Researcher: The target is a carrier domain-containing protein from Hyphomicrobiales, possibly just one domain of it.

Target sequence: MVQAHPTSLATPPDTRADTLSEALTRILGGILAAKGGLPDDVDLSTATFTSLDFNSVDYLEFVLNAEADLNLDIPDEAVLDPSLCSVATWAAWLAAHADELATPAIGSAGA

Starting binder: SRSRRIRLFIELLNEVKNDPEEAKRLFSNLIRWAERRGRRYREIYELARRFYEALENGEDAREAIEEFIRIIQ

Computed backbone of the complex, before any changes:
């Protein structure tokens, strides 16, 4: 397989959302694995949270892990938004809003 | 917005009073959430740490949750 992966760099407009989807999928997978394992026939990037063994405690942990891993402050309005119901919808939403949500390295902690 | 996220934590803590592992997860999440927000939420951070440690030490989850909620409301 000659140069299979580097040529995929030819899709730059979707790169932010794809990178976010990969990170969020990993977070979702980690939470599910801790509970008893991953379903074999499910695409975690597109499955709705309600179709998974994924309760409200898991969801808050998912949001928290996303905030920590991505260094963002997610507003409560997004946390409560029912349209953000899967990794894919979250990745798209974050890709559209990430610049507004970035936690300033200096500001919030120093007071 | 401050009260909305903490209100969600309280609602979920009430739901998991009989589940020490879920209760511990919630306190751990609250610790991490408060830590990222710095000194503004230091009191919440310190309380969540105390009750996380209480559960780590085998104290009853229902009693710990009820006490935590009494203090912060």
């Amino acid at each position: 397989m000659v140069q299979a992966h580097p040529t995929s760099l030819a899709t730059p407009p979707d790169t932010r959302a794809d990178t976010l989807s990969e990170a969020l999928t990993r977070i979702l997978g980690g939470i599910l694995a801790a509970k008893g394992g991953l379903p074999d026939d499910v695409d975690l990037s597109t499955a709705t949270f309600t179709s998974l063994d994924f309760n409200s405690v898991d969801y808050l942990e998912f949001v928290l892990n996303a905030e920590a891993d991505l260094n963002l402050d997610i507003p409560d309005e997004a946390v409560l938004d029912p349209s953000l119901c899967s990794v894919a919808t979250w990745a798209a939403w974050l890709a559209a809003h990430a610049d507004e949500l970035a936690t300033p390295a200096i500001g919030s902690a120093g007071a | 917005s401050r009260s909305r996220r903490i209100r969600l934590f309280i609602e979920l803590l009430n739901e998991v009073k009989n589940d020490p592992e879920e209760a511990k997860r919630l306190f751990s999440n609250l610790i991490r959430w408060a830590e990222r927000r710095g000194r503004r939420y230091r009191e919440i951070y310190e309380l969540a740490r105390r009750f996380y440690e209480a559960l780590e030490n085998g104290e009853d989850a229902r009693e710990a949750i009820e006490e935590f909620i009494r203090i912060i409301q």

What does the site look like?

Modeller: It is mostly helical, with the target's hydrophobic Val57, Leu60, Leu64 and Leu80 lying among acidic Asp58, Glu61, Glu67, Asp73 and Asp76. The binder meets it with helices 1 and 2. All structures and binding outcomes here are computed, not measured. Each variant is built on the baseline, the best binder so far, and replaces it only by outperforming it.

Researcher: Does Leu12 to Lys cost us any binding?

Modeller: Yes, predicted binding drops. Leu12, in helix 1, rests against the target's Ser56, Val57 and Leu60, while lysine keeps only Ser56. A long, charged side chain probably suits this largely nonpolar patch poorly.

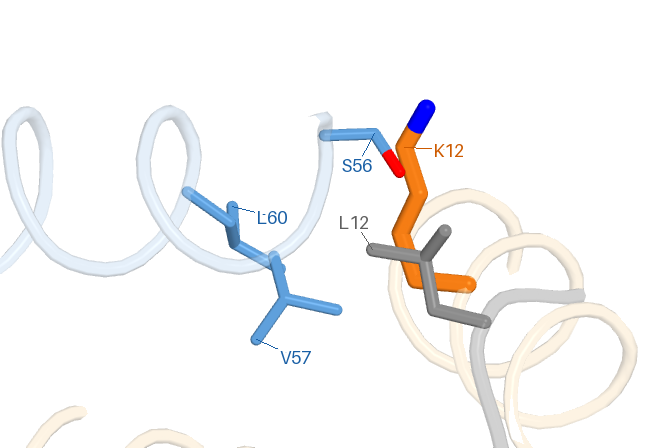
Leu12 to Lys, with the old side chain gray, the new one orange, and target Ser56, Val57 and Leu60 blue. Each close-up shows one of several predicted models, with close polar atoms joined by dashes; the text counts only contacts that most of the models share.

Researcher: Would you estimate that Arg25 to Gln strengthens, weakens or preserves binding?

Modeller: Weakens, by this estimate. Arg25, in helix 2, forms salt bridges with target Asp58 and Glu61. Glutamine touches Val57 and hydrogen-bonds to Glu61, but these neutral contacts apparently cannot replace the charge pairing.

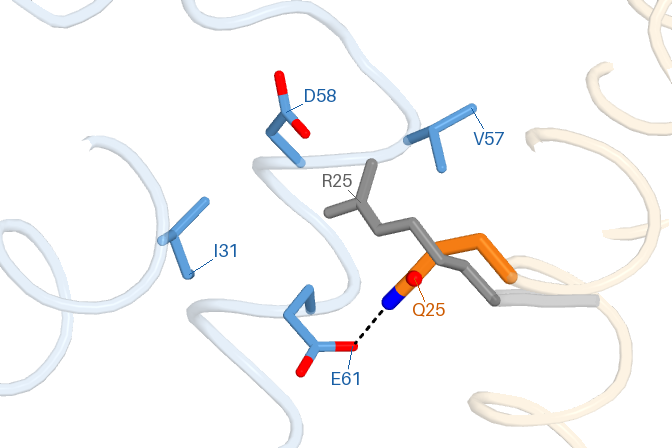
Arg25 to Gln, with target Ile31, Val57, Asp58 and Glu61.

Researcher: Is Arg5 to Lys with Arg36 to Tyr an upgrade over the baseline?

Modeller: No, it's a large predicted downgrade. In helix 1, Lys5 holds target Glu67 and the Ile74 backbone but loses Asp76. In helix 2, Tyr36 keeps only target Ala68, giving up Glu67, the Leu72 backbone hydrogen bond and the Asp73 salt bridge. Either substitution could be responsible.

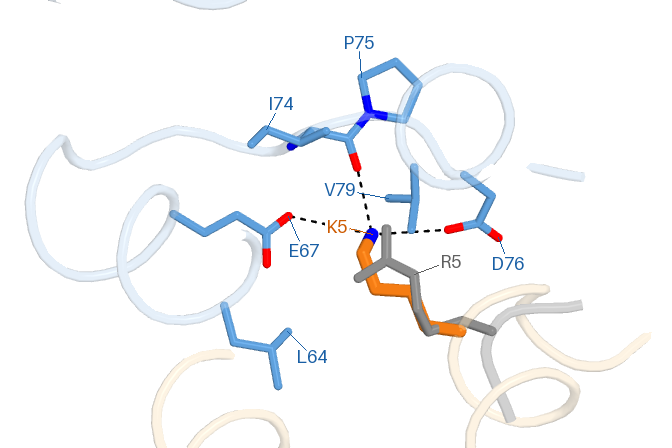
Arg5 to Lys, with target Leu64, Glu67, Ile74 and Asp76.

Researcher: After Arg5 to Gln, does binding go down?

Modeller: Yes, sharply, in the prediction. Glutamine hydrogen-bonds to target Asp76, but the salt bridges to Glu67 and Asp76 and the bond to the Ile74 backbone disappear. It probably lacks both the charge and the reach.

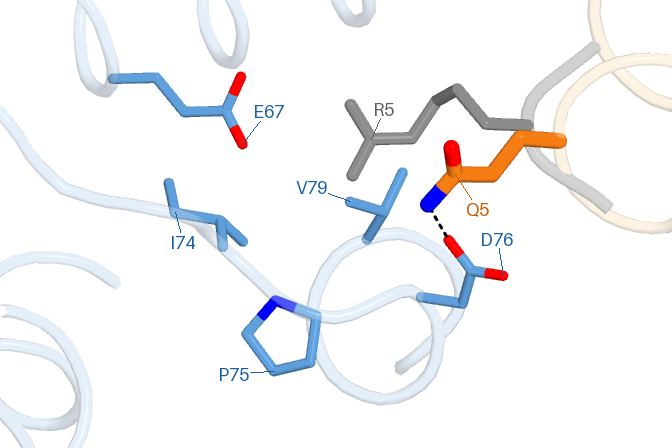
Arg5 to Gln, with target Glu67, Ile74 and Asp76.

Researcher: Briefly, what is the consequence of Arg5 to Asn with Arg32 to Phe?

Modeller: A steep predicted decline. The variant cannot be placed reliably on the target, so its contacts are unknown. It removes Arg5's charge along with Arg32, in helix 2, which lies against target Leu64 and hydrogen-bonds to Asn65.

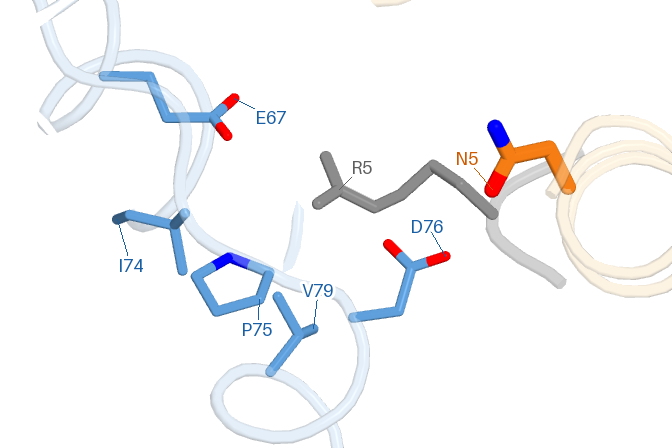
Arg5 to Asn, overlaid on the baseline pose, with target Glu67, Ile74 and Asp76.

Researcher: Does Glu22 to Asp cost us anything?

Modeller: Yes, modelled binding weakens. Glu22, in helix 2, hydrogen-bonds to target Asn55, though it sits near the like-charged Asp58. The shorter aspartate touches Val57 instead, so it may sacrifice the bond while retaining an unhelpful charge.

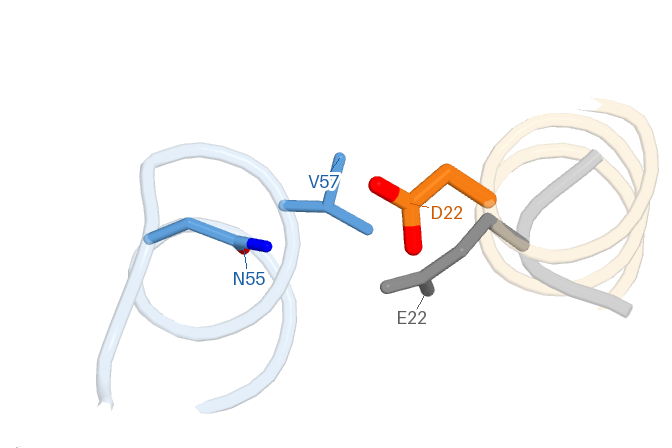
Glu22 to Asp, with target Asn55 and Val57.

Researcher: What is your estimate for Asn29 to Lys with Arg36 to Tyr?

Modeller: It weakens binding greatly, by this estimate, and no dependable arrangement emerges. In the baseline, Asn29 in helix 2 lies against target Glu61 and Leu64, while Arg36 pairs with Asp73. Tyrosine cannot form that salt bridge, but the substitutions' effects cannot be separated.

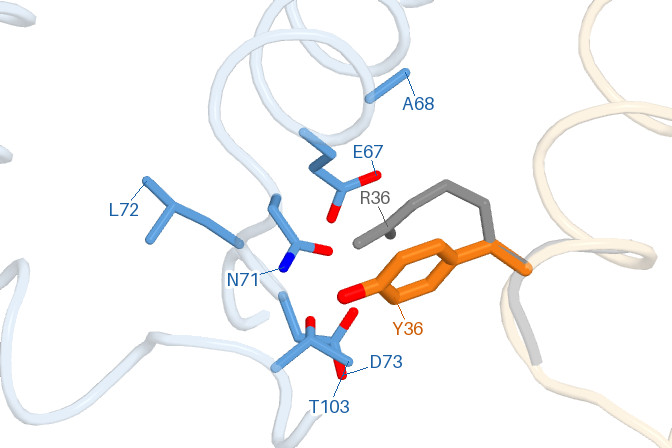
Arg36 to Tyr, overlaid on the baseline pose, with target Glu67, Ala68, Leu72 and Asp73.

Researcher: Is Arg2 to Leu with Leu12 to Met an upgrade?

Modeller: No, it's a predicted downgrade. Position 2, in a loop, makes no lasting contact either way. Met12 keeps target Ser56 but loses Val57 and Leu60, suggesting that hydrophobicity alone does not ensure a fit here.

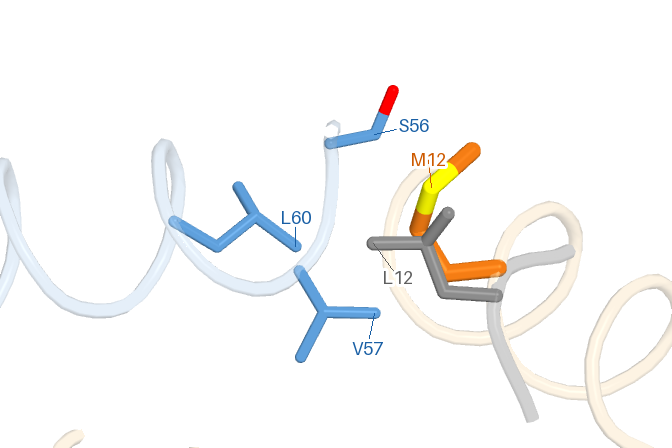
Leu12 to Met, with target Ser56, Val57 and Leu60.

Researcher: With Arg5 to Lys alone, does binding go down?

Modeller: Yes, predicted binding falls a long way. Lysine retains the links to target Glu67, Asp76 and Ile74, and binder Phe9 gains contact with Leu64, but binder Arg36 loses its Asp73 salt bridge. These contacts hardly explain so large a drop. Arginine's flat guanidinium group may offer a bonding geometry that lysine cannot match.

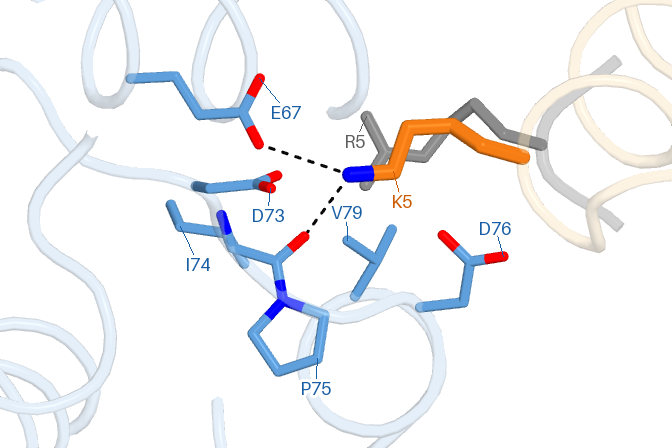
Arg5 to Lys, with target Glu67, Asp73, Ile74 and Asp76.

Researcher: Sum up Phe9 to Tyr with Leu26 to Ala.

Modeller: A predicted improvement, so both enter the baseline. In helix 1, Phe9 has no persistent contact, whereas Tyr9 meets target Leu60. In helix 2, Ala26 only grazes target Val57, where leucine sits against it. Binder Glu15 also gains a hydrogen bond to target Ser56. Less bulk at 26 might let helix 1 settle differently, though neither substitution is isolated.

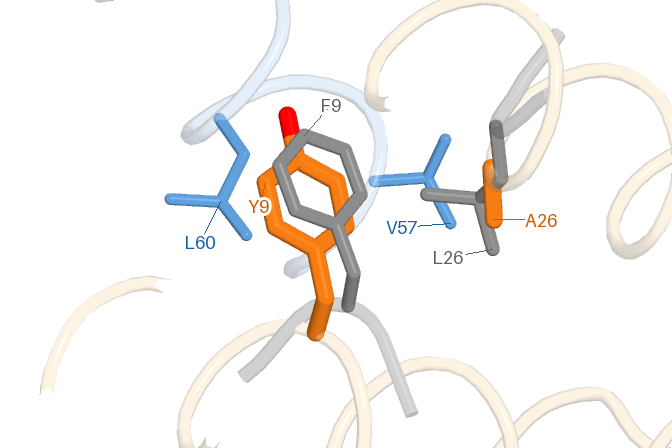
Phe9 to Tyr and Leu26 to Ala, with target Val57 and Leu60.

Researcher: Does Glu22 to Phe with Asn29 to His cost us binding?

Modeller: Yes, a great deal, as modelled. Phe22 lies closer against target Asn55 and Val57, and His29 adds Val57 and a hydrogen bond to Glu61. The added contacts do not explain the loss.

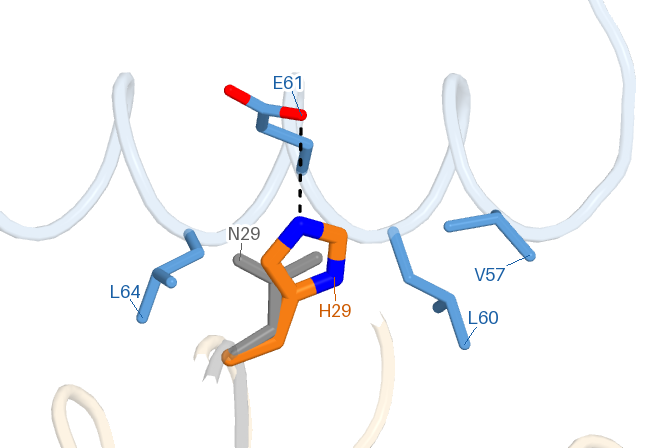
Asn29 to His, with target Val57, Leu60, Glu61 and Leu64.

Researcher: Does Arg5 to Tyr strengthen, weaken or preserve binding?

Modeller: Weakens it severely, by this estimate. Tyrosine leans on target Asp76 without arginine's salt bridges or backbone hydrogen bonds, and binder Leu12 loses target Leu60. A neutral ring seems a poor partner for this acidic patch.

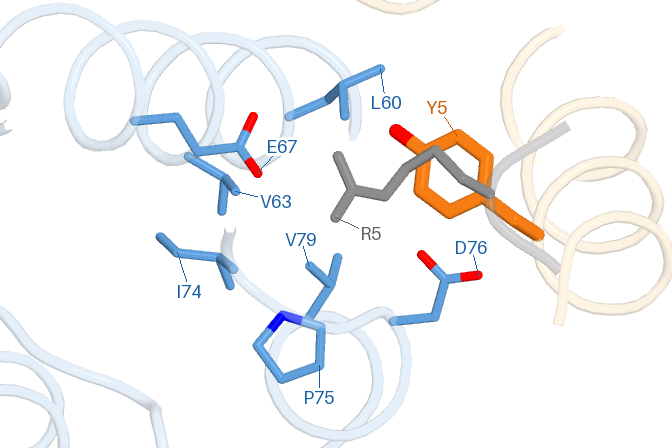
Arg5 to Tyr, with target Leu60, Glu67, Ile74 and Asp76.

Researcher: Is Trp33 to Tyr an upgrade?

Modeller: Yes, it's a predicted upgrade, and it carries forward. Trp33, in helix 2, only brushes target Leu64 and Glu67 in the baseline, while tyrosine settles against Leu64, as does binder Tyr9. The smaller ring may fit better, despite losses elsewhere that include binder Arg5's salt bridge to target Asp76.

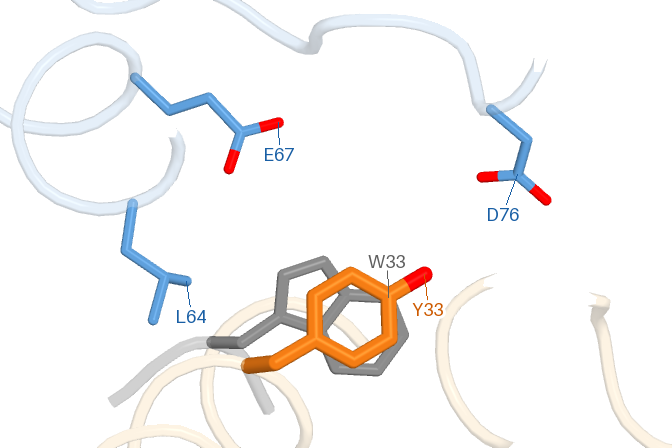
Trp33 to Tyr, with target Leu64, Glu67 and Asp76.

Researcher: After binder Glu59 to Leu, does binding go down?

Modeller: Yes, it is predicted to. Neither residue at this loop position steadily touches the target. Binder Tyr9 loses target Leu64, while salt bridges to target Asp76 and Glu77 form, so the cause is unclear.

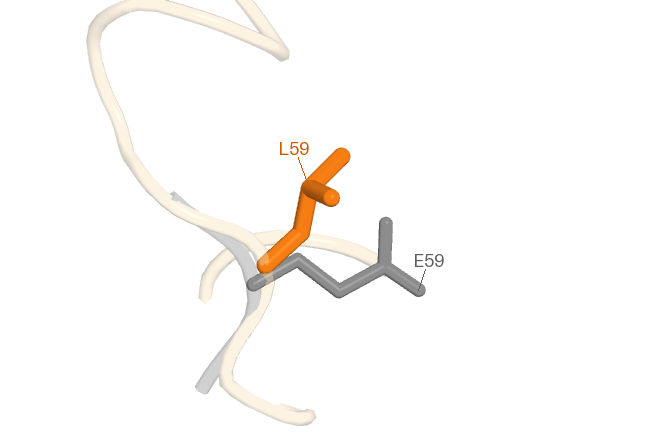
Glu59 to Leu, with the old binder overlaid on the new pose and no target residue nearby.

Researcher: In brief, what comes of Arg37 to Lys?

Modeller: A predicted decline. Both side chains pair with target Asp73 from helix 2. Other salt bridges form, but binder Arg5, Leu8 and Tyr9 lose target Val79, Leu60 and Leu64, respectively. That shift in packing might outweigh the gains.

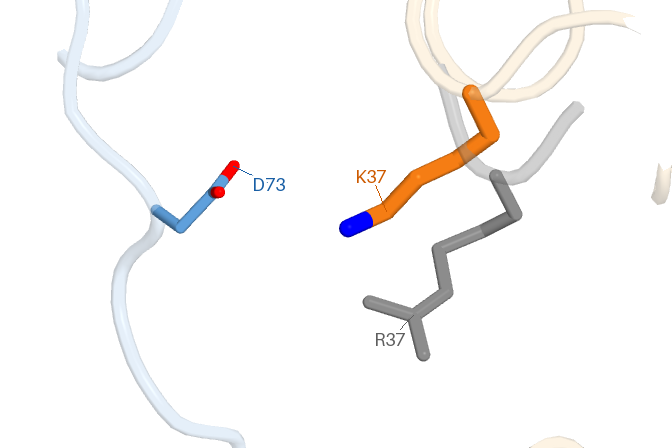
Arg37 to Lys, with target Asp73.

Researcher: Is there a cost to Leu8 to Ala with Leu12 to Arg?

Modeller: Yes, a heavy predicted one. Leu8, in helix 1, covers target Leu60, which alanine scarcely reaches. Arg12 keeps target Ser56 and Leu60 but brings charge to a nonpolar surface. Either change could hurt.

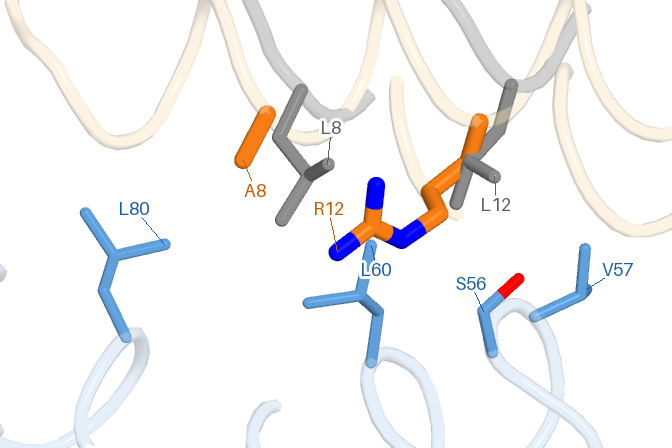
Leu8 to Ala and Leu12 to Arg, with target Ser56, Val57, Leu60 and Leu80.

Researcher: What do you estimate for Arg5 to Phe with Arg37 to Gly?

Modeller: Much weaker predicted binding. Phe5 touches target Leu80 instead of Glu67, Ile74 and Val79, and Gly37 gives up Asp73. Losing these salt bridges is a plausible cause, and glycine may also loosen the helix.

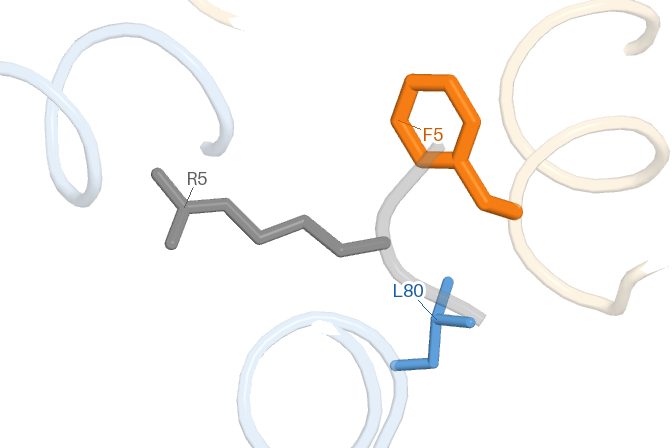
Arg5 to Phe, with the old binder overlaid on the new pose, beside target Leu80.

Researcher: Is binder Ile71 to Leu an upgrade?

Modeller: No, it's a modelled downgrade. This helix 4 position has no stable target contact before or after. Binder Tyr9 loses target Leu64 and binder Asn29 loses its bond to the Val57 backbone, but other contacts return, leaving no clear explanation.

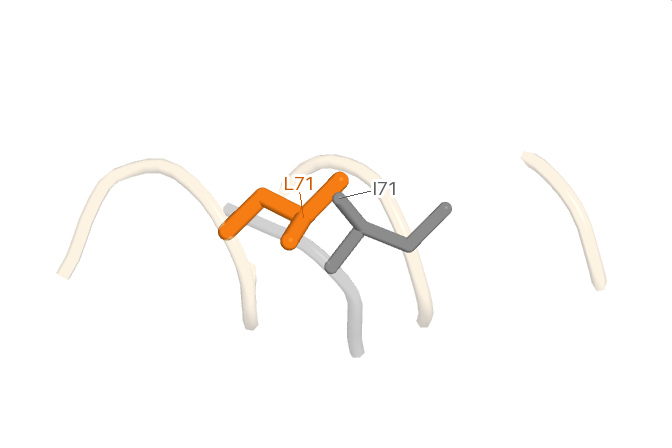
Ile71 to Leu, with no target residue close enough to show.

Researcher: After Leu12 to Thr with Asn29 to Leu, does binding go down?

Modeller: No, predicted binding goes up instead, and both are kept. Thr12 touches target Val57 as well as Ser56 and Leu60. Leu29 gives up the hydrogen bond to the target's Val57 backbone but spreads across Val57, Leu60, Glu61 and Leu64. Binder Arg5 also regains its salt bridge to target Asp76. Fuller coverage of the hydrophobic patch may explain the gain, which belongs to the pair.

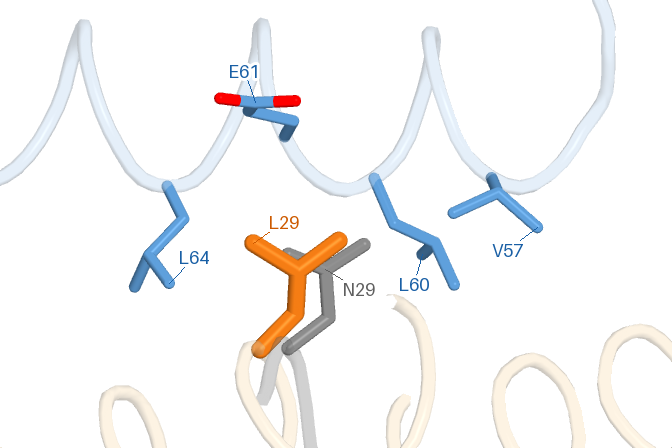
Asn29 to Leu, with target Val57, Leu60, Glu61 and Leu64.

Researcher: Which design is best overall?

Modeller: The one combining Phe9 to Tyr, Leu12 to Thr, Leu26 to Ala, Asn29 to Leu and Trp33 to Tyr. It is predicted to bind far better than the start, with a confidently modelled interface.

Final binder: SRSRRIRLYIETLNEVKNDPEEAKRAFSLLIRYAERRGRRYREIYELARRFYEALENGEDAREAIEEFIRIIQ

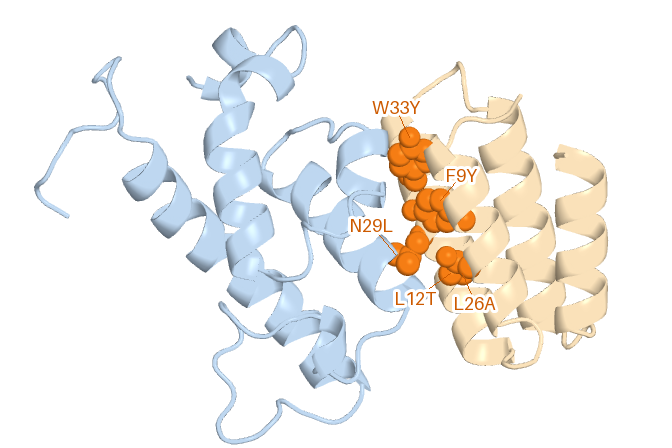
The final complex, with the target pale blue, the binder pale orange and the substituted side chains as orange spheres.

Researcher: What does this target want from a binder?

Modeller: The predictions favor arginines facing its acidic residues. Binder Arg5 is the clearest case, engaging target Glu67, Asp76 and the Ile74 backbone, and even lysine is a poor replacement. Binder Arg25 pairs with target Asp58 and Glu61, and Arg36 and Arg37 with target Asp73.

Over the target's Val57, Leu60, Leu64 and Leu80, they favor uncharged binder side chains of suitable size: leucine at 8 and 29, tyrosine at 9 and 33, threonine at 12 and alanine at 26. Of these, only Tyr33 has the support of a single substitution.

They argue against replacing Arg5, neutralizing Arg25, shortening Glu22 or putting long, flexible side chains at 12. Neither a conservative substitution nor an extra contact guarantees better predicted binding, and even changes away from the interface can carry a cost.